# Side-chain substitutions in a minibinder against quinol monooxygenase YgiN

The target was the bacterial quinol monooxygenase YgiN. Its site comprised an exposed β-strand edge, the loop leading into it and a neighboring arginine-rich helical region.

Target sequence: MSSPDTVHLGYLVRFEARPEHAEEFGRLLGGAALDLARAEEGTTVWFPLRLGPTTFGVFDAFPDEDARQAHLHGRIRDLLRAEGPRLLAAPVEVLPVDVLGAKLPTGESVTVL

Starting minibinder, 63 residues: SEDAAAFRLLLRYVYRRFGPREEVRRRIRIHAFRRLRARNGNGVYYTLEFSVVGRPYTFIIYP

The predicted pose of the binder on its target:
């Protein structure tokens, strides 16, 4: 269950994809990259975004600086190192932010397995 | 050197991204350039920390 205390710090990240690779980059963010984010214990939320025809972003949030640093140095960076030169037209732009508040879904997840 | 070329490239992108308006260009401040090693020991990447009108940014390139 997420709470406001688990979304304290964040990043706003901007990607500029090469036009001929924009659809592939979007699929990467919403697929393999999102799967990696889901596996990161300290990454509370991770929203891949399409901001324009070739422009993409991520908003993510973390409970503290240690979790944010673990994400920054995690496997998504390795994925971007491998694929970025081919797919991206510009450097990745990272803006650290303080999350001033959050309205998140409440309630307990119930899994019947 | 590779490091110097990466620094010049990152600076070029900063000014391309934020520099068209002269009043904004005058308020770009470069804070740090780093060469970082990949976790698995293969390859490097570069970061440039800077601010634009007091707002901090990091650019990252994967050579």
């Amino acid at each position: 269950m997420s709470s406001p205390d688990t979304v304290h710090l964040g990043y706003l990240v901007r990607f500029e994809a090469r036009p001929e690779h924009a659809e592939e980059f979007g699929r990467l963010l919403g697929g393999a990259a999102l799967d990696l984010a889901r596996a990161e214990e300290g990454t509370t939320v991770w929203f891949p975004l399409r901001l324009g025809p070739t422009t993409f972003g991520v908003f993510d949030a973390f409970p503290d600086e240690d979790a944010r640093q673990a994400h920054l140095h995690g496997r998504i960076r390795d994925l971007l190192r491998a694929e970025g030169p081919r797919l991206l037209a510009a450097p990745v732009e990272v803006l650290p932010v303080d999350v001033l508040g959050a309205k998140l879904p409440t309630g307990e997840s119930v899994t019947v397995l | 050197s590779e490091d110097a070329a990466a620094f010049r490239l990152l600076l070029r992108y900063v000014y391309r991204r934020f520099g068209p308006r002269e009043e904004v260009r005058r308020r770009i401040r470069i804070h740090a350039f780093r060469r970082l090693r990949a976790r698995n020991g293969n390859g490097v990447y570069y970061t440039l920390e800077f601010s634009v009108v007091g707002r901090p940014y990091t650019f990252i390139i994967y050579p």

Every structure and binding outcome described here was predicted by computation rather than measured.

In the starting model, the binder's third strand paired with the target's, through backbone hydrogen bonds from binder Thr58 to target Val94 and from binder Ile60 to target Val92. The binder's first helix covered target Ala90 and Pro91 and formed a salt bridge to Glu93, while binder Tyr45 and Tyr62 met the helical region. Each candidate was made from, and compared with, the best design so far, termed the template.

## 1. Arg39 to Val and Ile60 to Lys

If edited by Arg39 to Val and Ile60 to Lys, the binder was predicted to bind far less strongly. Binder Arg39 had grazed the target's helical region, and Ile60 had rested against target Val94. The candidate could not be placed reliably on the target. A charge beside nonpolar Val94 was a plausible cause, although the substitutions were not tested separately.

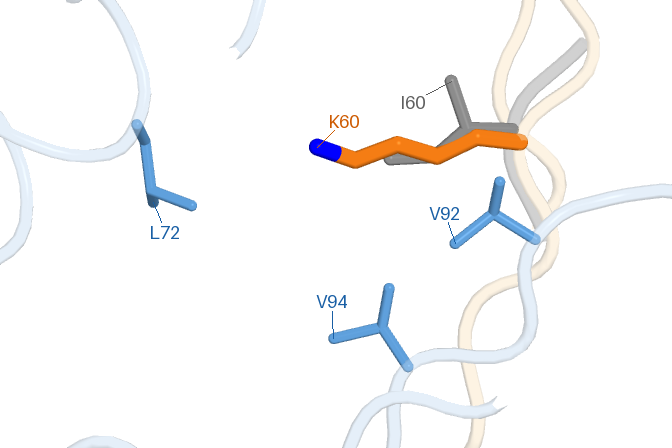
Binder Ile60 to Lys, with the old side chain in gray, the new one in orange and target Leu72, Val92 and Val94 in blue. Each close-up shows one of several predicted models, with close polar atoms joined by dashes; the text goes by what most predictions agree on, which may be fewer bonds.

## 2. Phe18 to Arg

With Phe18 to Arg, the binder was expected to bind less avidly. In the first helix, a marginal contact with target Glu93 became a salt bridge, while binder Tyr57 lost its contact with that glutamate. The new charge pair apparently did not compensate for the aromatic ring.

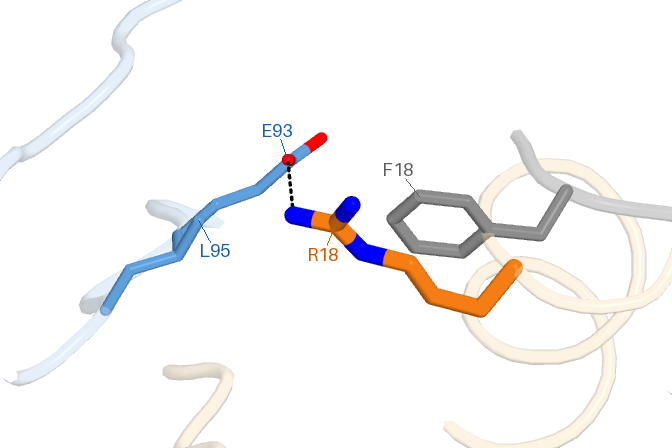
Binder Phe18 to Arg, with target Glu93 and Leu95.

## 3. Arg17 to His

Swapping Arg17 to His left a weaker predicted binder. This helix arginine had formed a salt bridge with target Glu93 despite the nearby positive charge of target Arg14. Histidine, shorter and mostly neutral, scarcely reached the glutamate, suggesting that the attraction had outweighed the repulsion.

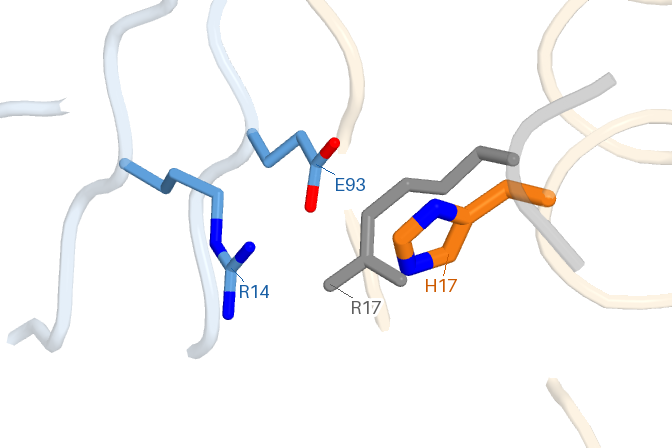
Binder Arg17 to His, with target Arg14 and Glu93.

## 4. Ile60 to Leu

Following the substitution of Ile60 to Leu, the modeled complex was less stable. The backbone hydrogen bond to target Val92 survived, but packing against target Val94 did not. Isoleucine's β-branched shape, which suits strands, probably fitted this surface better than its isomer did.

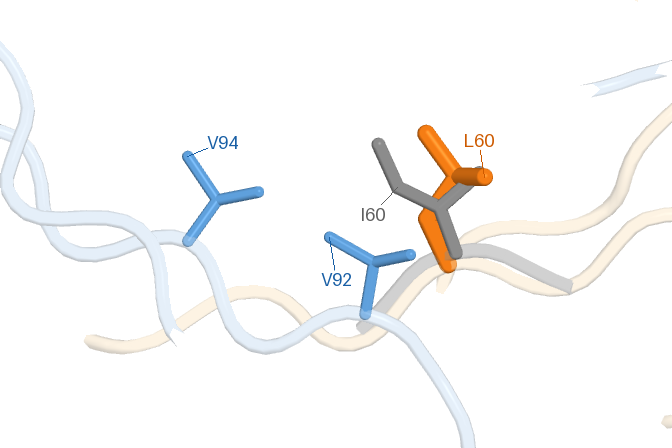
Binder Ile60 to Leu, beside target Val92 and Val94.

## 5. Tyr62 to Phe

When Tyr62 to Phe was modeled, the complex was greatly stabilized. The ring, near the binder's C-terminus, kept its contacts with target Arg77, Leu80 and Arg81 and also reached Pro85. Leucine, proline and the aliphatic stems of arginines offer a largely nonpolar surface, where a hydroxyl may have been costly to bury. This candidate became the template.

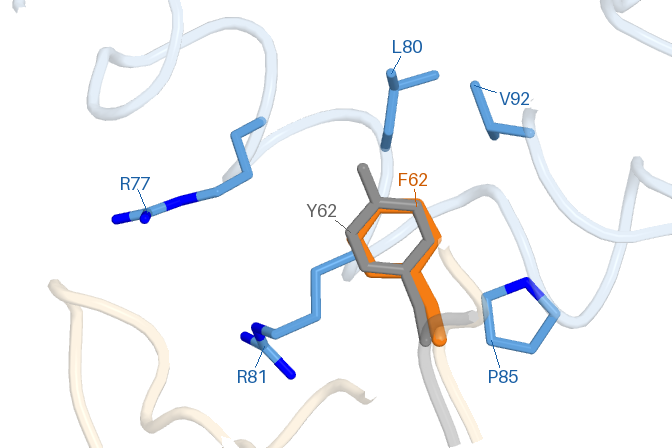
Binder Tyr62 to Phe, with target Arg77, Leu80, Arg81, Pro85 and Val92.

## 6. Asn40 to Gln

Once edited by Asn40 to Gln, the binder was predicted to bind less strongly. The loop asparagine had only brushed target Asp78. The longer glutamine also approached target Arg75 and Arg81 without engaging them firmly, and these faint contacts did not explain the loss.

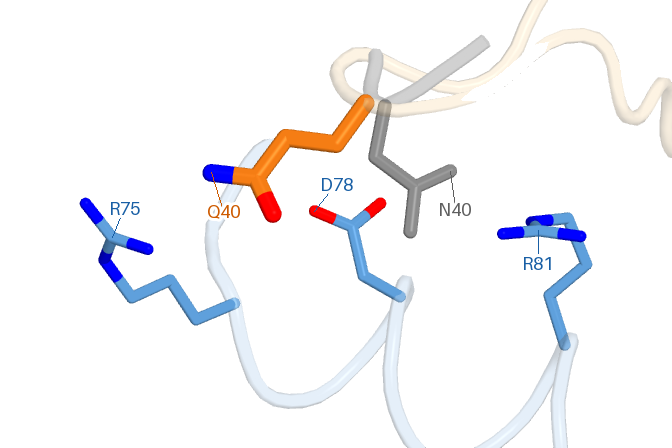
Binder Asn40 to Gln, with target Arg75, Asp78 and Arg81.

## 7. Phe18 to Asn

With Phe18 to Asn, the binder was expected to bind much less avidly. Phenylalanine had lightly touched target Glu93, whereas asparagine made no lasting target contact, and binder Tyr57 again lost its contact with Glu93. So large an effect suggested that the ring supported the binder's own packing, which a small polar residue of low helix propensity would do poorly.

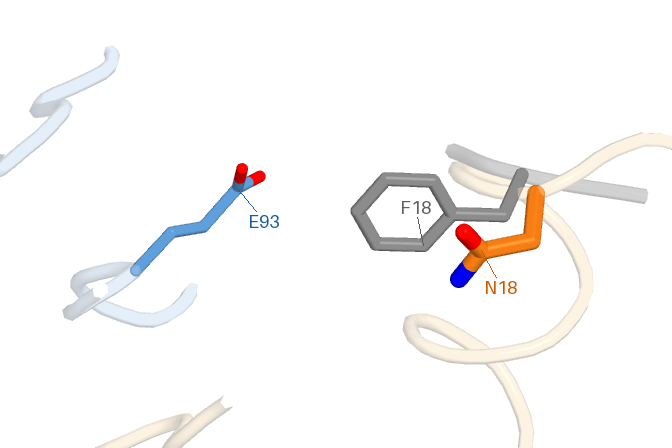
Binder Phe18 to Asn, with target Glu93.

## 8. Arg17 to His and Thr58 to Phe

Swapping Arg17 to His and Thr58 to Phe gave a far weaker predicted binder. Binder Phe58 retained the backbone hydrogen bond to target Val94 and added packing against target Tyr11, Leu72, Val94 and Pro96. Binder His17, however, offered target Glu93 only a hydrogen bond in place of the salt bridge. Histidine had already been unfavorable alone, so the phenylalanine's effect remained uncertain, but its extra contacts did not rescue the pair.

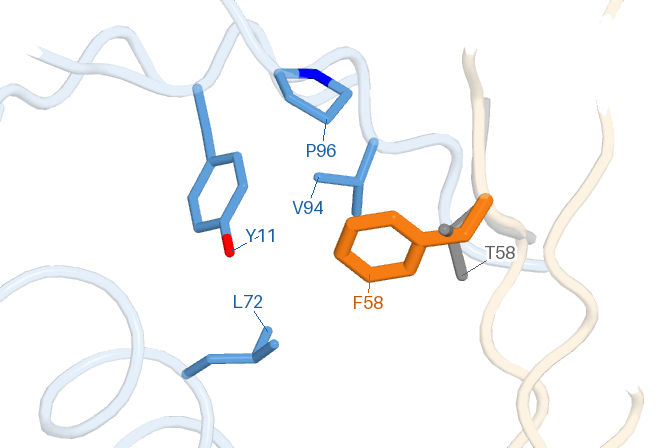
Binder Thr58 to Phe, with target Tyr11, Leu72, Val94 and Pro96.

## 9. Arg39 to Phe

After the change of Arg39 to Phe, the computed complex was less stable. In the template, this loop arginine formed a salt bridge with target Asp78, although it lay near target Arg77. Phenylalanine leaned on target Arg75 and Asp78 and made a backbone hydrogen bond to the latter, which seemingly did not make up for the lost charge pair.

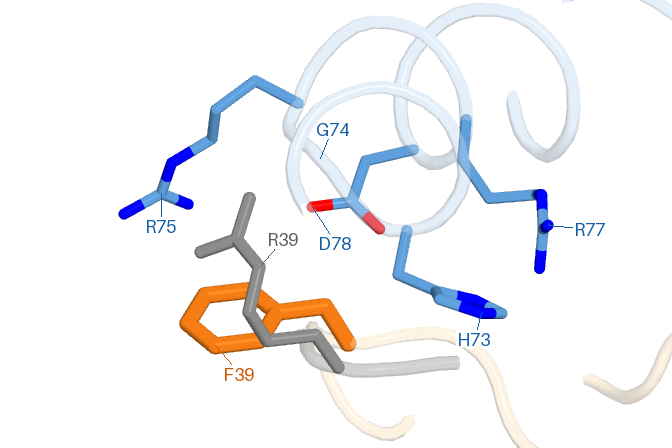
Binder Arg39 to Phe, with target His73, Gly74, Arg75, Arg77 and Asp78.

## 10. Phe18 to Lys

When Phe18 to Lys was modeled, the complex was severely destabilized. Lysine might in principle have paired with target Glu93, which the ring had skimmed, but no dependable binding arrangement emerged. As with arginine and asparagine, the result pointed to a need for hydrophobic bulk here.

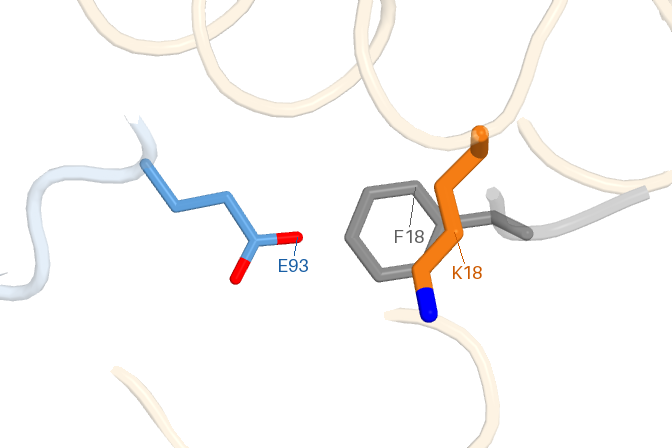
Binder Phe18 to Lys, with target Glu93.

## 11. Arg17 to Met and Phe59 to Leu

If edited by Arg17 to Met and Phe59 to Leu, the binder was predicted to bind far less strongly. Methionine lay against target Glu93 but could not form the salt bridge. Leucine, in the third strand, preserved the contacts with target Pro91 and Glu93, while binder Tyr13 shifted its hydrogen bond from the backbone of target Ala89 to Glu93. Loss of the salt bridge was a likely contributor, in keeping with candidate 3, though neither substitution was isolated.

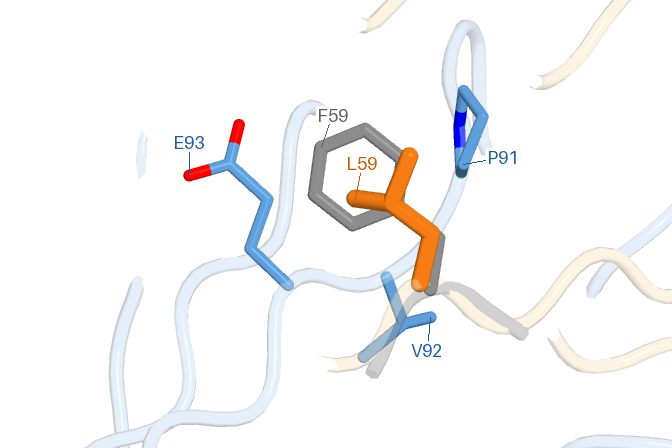
Binder Phe59 to Leu, with target Pro91, Val92 and Glu93.

## 12. Leu9 to Tyr and Phe59 to Leu

With Leu9 to Tyr and Phe59 to Leu, the binder was expected to bind more avidly. Binder Leu9 had made no persistent target contact, whereas tyrosine reached from the first helix to target Pro91, and aromatic rings commonly stack well on proline. Binder Leu59 kept the contacts with target Pro91 and Glu93, and binder Tyr13 again turned to Glu93, this time with Arg17 still present. The gain belonged to the pair, and both substitutions entered the template.

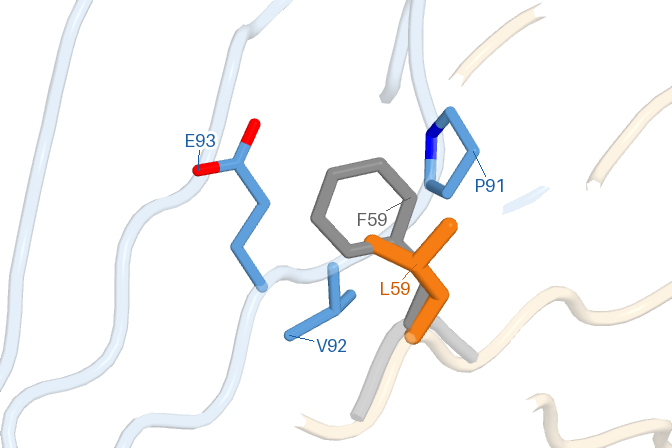
Binder Phe59 to Leu, beside target Pro91, Val92 and Glu93.

## 13. Tyr57 to Arg

Swapping Tyr57 to Arg left a binder predicted to be about equally good. Both side chains lay against target Leu95 from the third strand, so arginine's aliphatic stem could apparently stand in for the ring. The template retained tyrosine.

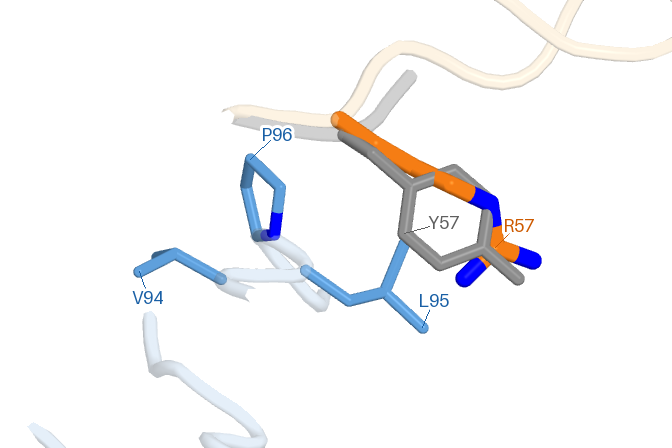
Binder Tyr57 to Arg, with target Val94, Leu95 and Pro96.

## 14. Tyr9 to Ile

Following the substitution of Tyr9 to Ile, the modeled complex was less stable. Isoleucine lost the contact with target Pro91 and, like the original leucine, found no steady partner on the target. This single change supported a contribution from the tyrosine itself, probably through its reach and flat ring.

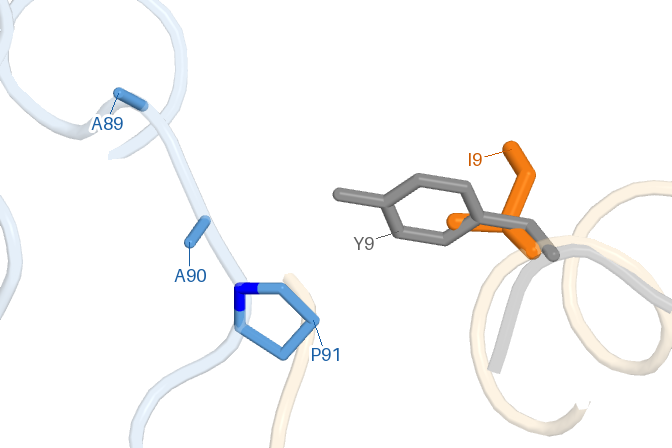
Binder Tyr9 to Ile, with target Ala89, Ala90 and Pro91.

## 15. Ile61 to Tyr

When Ile61 to Tyr was modeled, the complex was stabilized. Direct contact did not explain this, since the third-strand tyrosine touched target Pro91 less than isoleucine had. Elsewhere, binder Phe18 settled against target Glu93, and binder Ala38 and Tyr45 against target Arg81, although binder Asn42 lost its backbone hydrogen bond to Arg81. The benefit may have come from an adjustment of the wider interface. The substitution was carried forward.

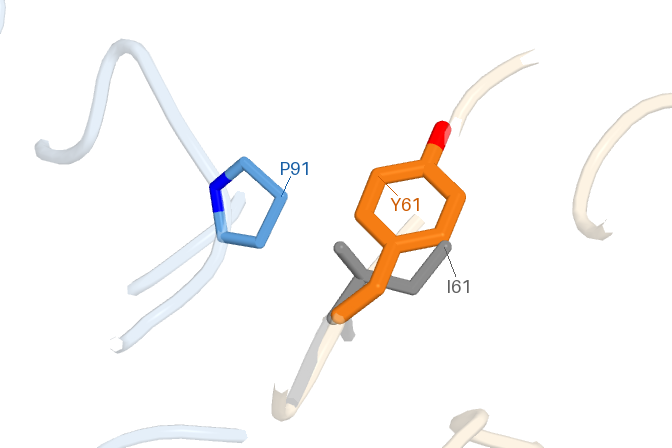
Binder Ile61 to Tyr, with target Pro91.

## 16. Phe18 to Leu and Arg55 to Leu

Once edited by Phe18 to Leu and Arg55 to Leu, the binder was predicted to bind less strongly. Binder Leu55 maintained the third strand's contact with target Leu95. Binder Leu18 made only glancing contact with target Glu93, where the ring had rested, and binder Leu59 parted from target Pro91. The result fitted a preference for phenylalanine at position 18, but an effect of position 55 could not be excluded.

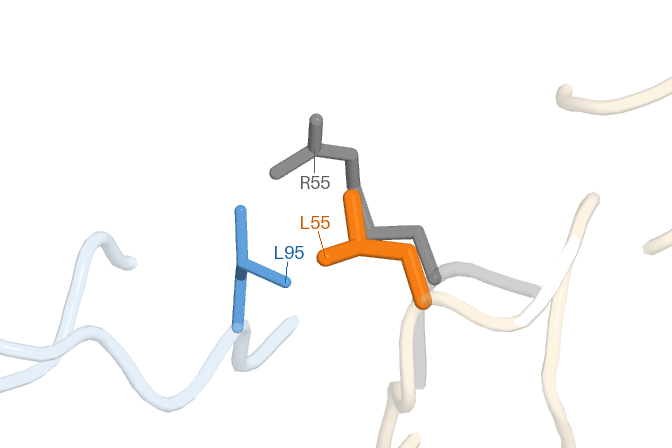
Binder Arg55 to Leu, with target Leu95.

## Final design and preferences of the site

Candidate 15 was the best design overall, carrying Leu9 to Tyr, Phe59 to Leu, Ile61 to Tyr and Tyr62 to Phe. Its interface was modeled with confidence, and its predicted binding was far better than that of the starting design.

Final sequence: SEDAAAFRYLLRYVYRRFGPREEVRRRIRIHAFRRLRARNGNGVYYTLEFSVVGRPYTLIYFP

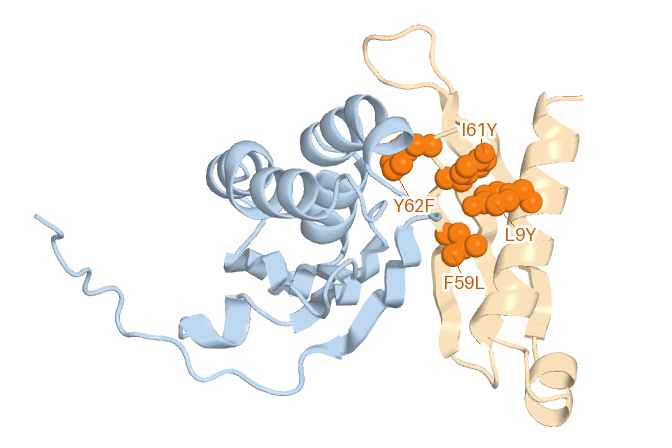
The final complex, with the target in pale blue, the binder in pale orange and side chains that differ from the start as orange spheres.

The predictions favored a binder strand paired with target Val92 and Val94 through positions 60 and 58, with β-branched isoleucine at 60. Just beyond it, they preferred a ring without a hydroxyl at binder position 62, set against target Arg77, Leu80, Arg81, Pro85 and Val92. Target Pro91 was best covered by binder Tyr9 together with Leu10, Tyr13 and Leu59. Arginines at binder positions 17 and 39 suited target Glu93 and Asp78, respectively, despite nearby positive charges. Aromatic residues were favored at binder positions 18 and 61, perhaps for indirect structural reasons, while position 57 accepted tyrosine or arginine.

The models argued against polar or charged residues at binder position 18, removal of either salt-bridging arginine, isoleucine at 9, glutamine at 40 and leucine or, less certainly, lysine at 60. Added contacts alone were a poor guide, since several candidates gained them and still lost predicted stability.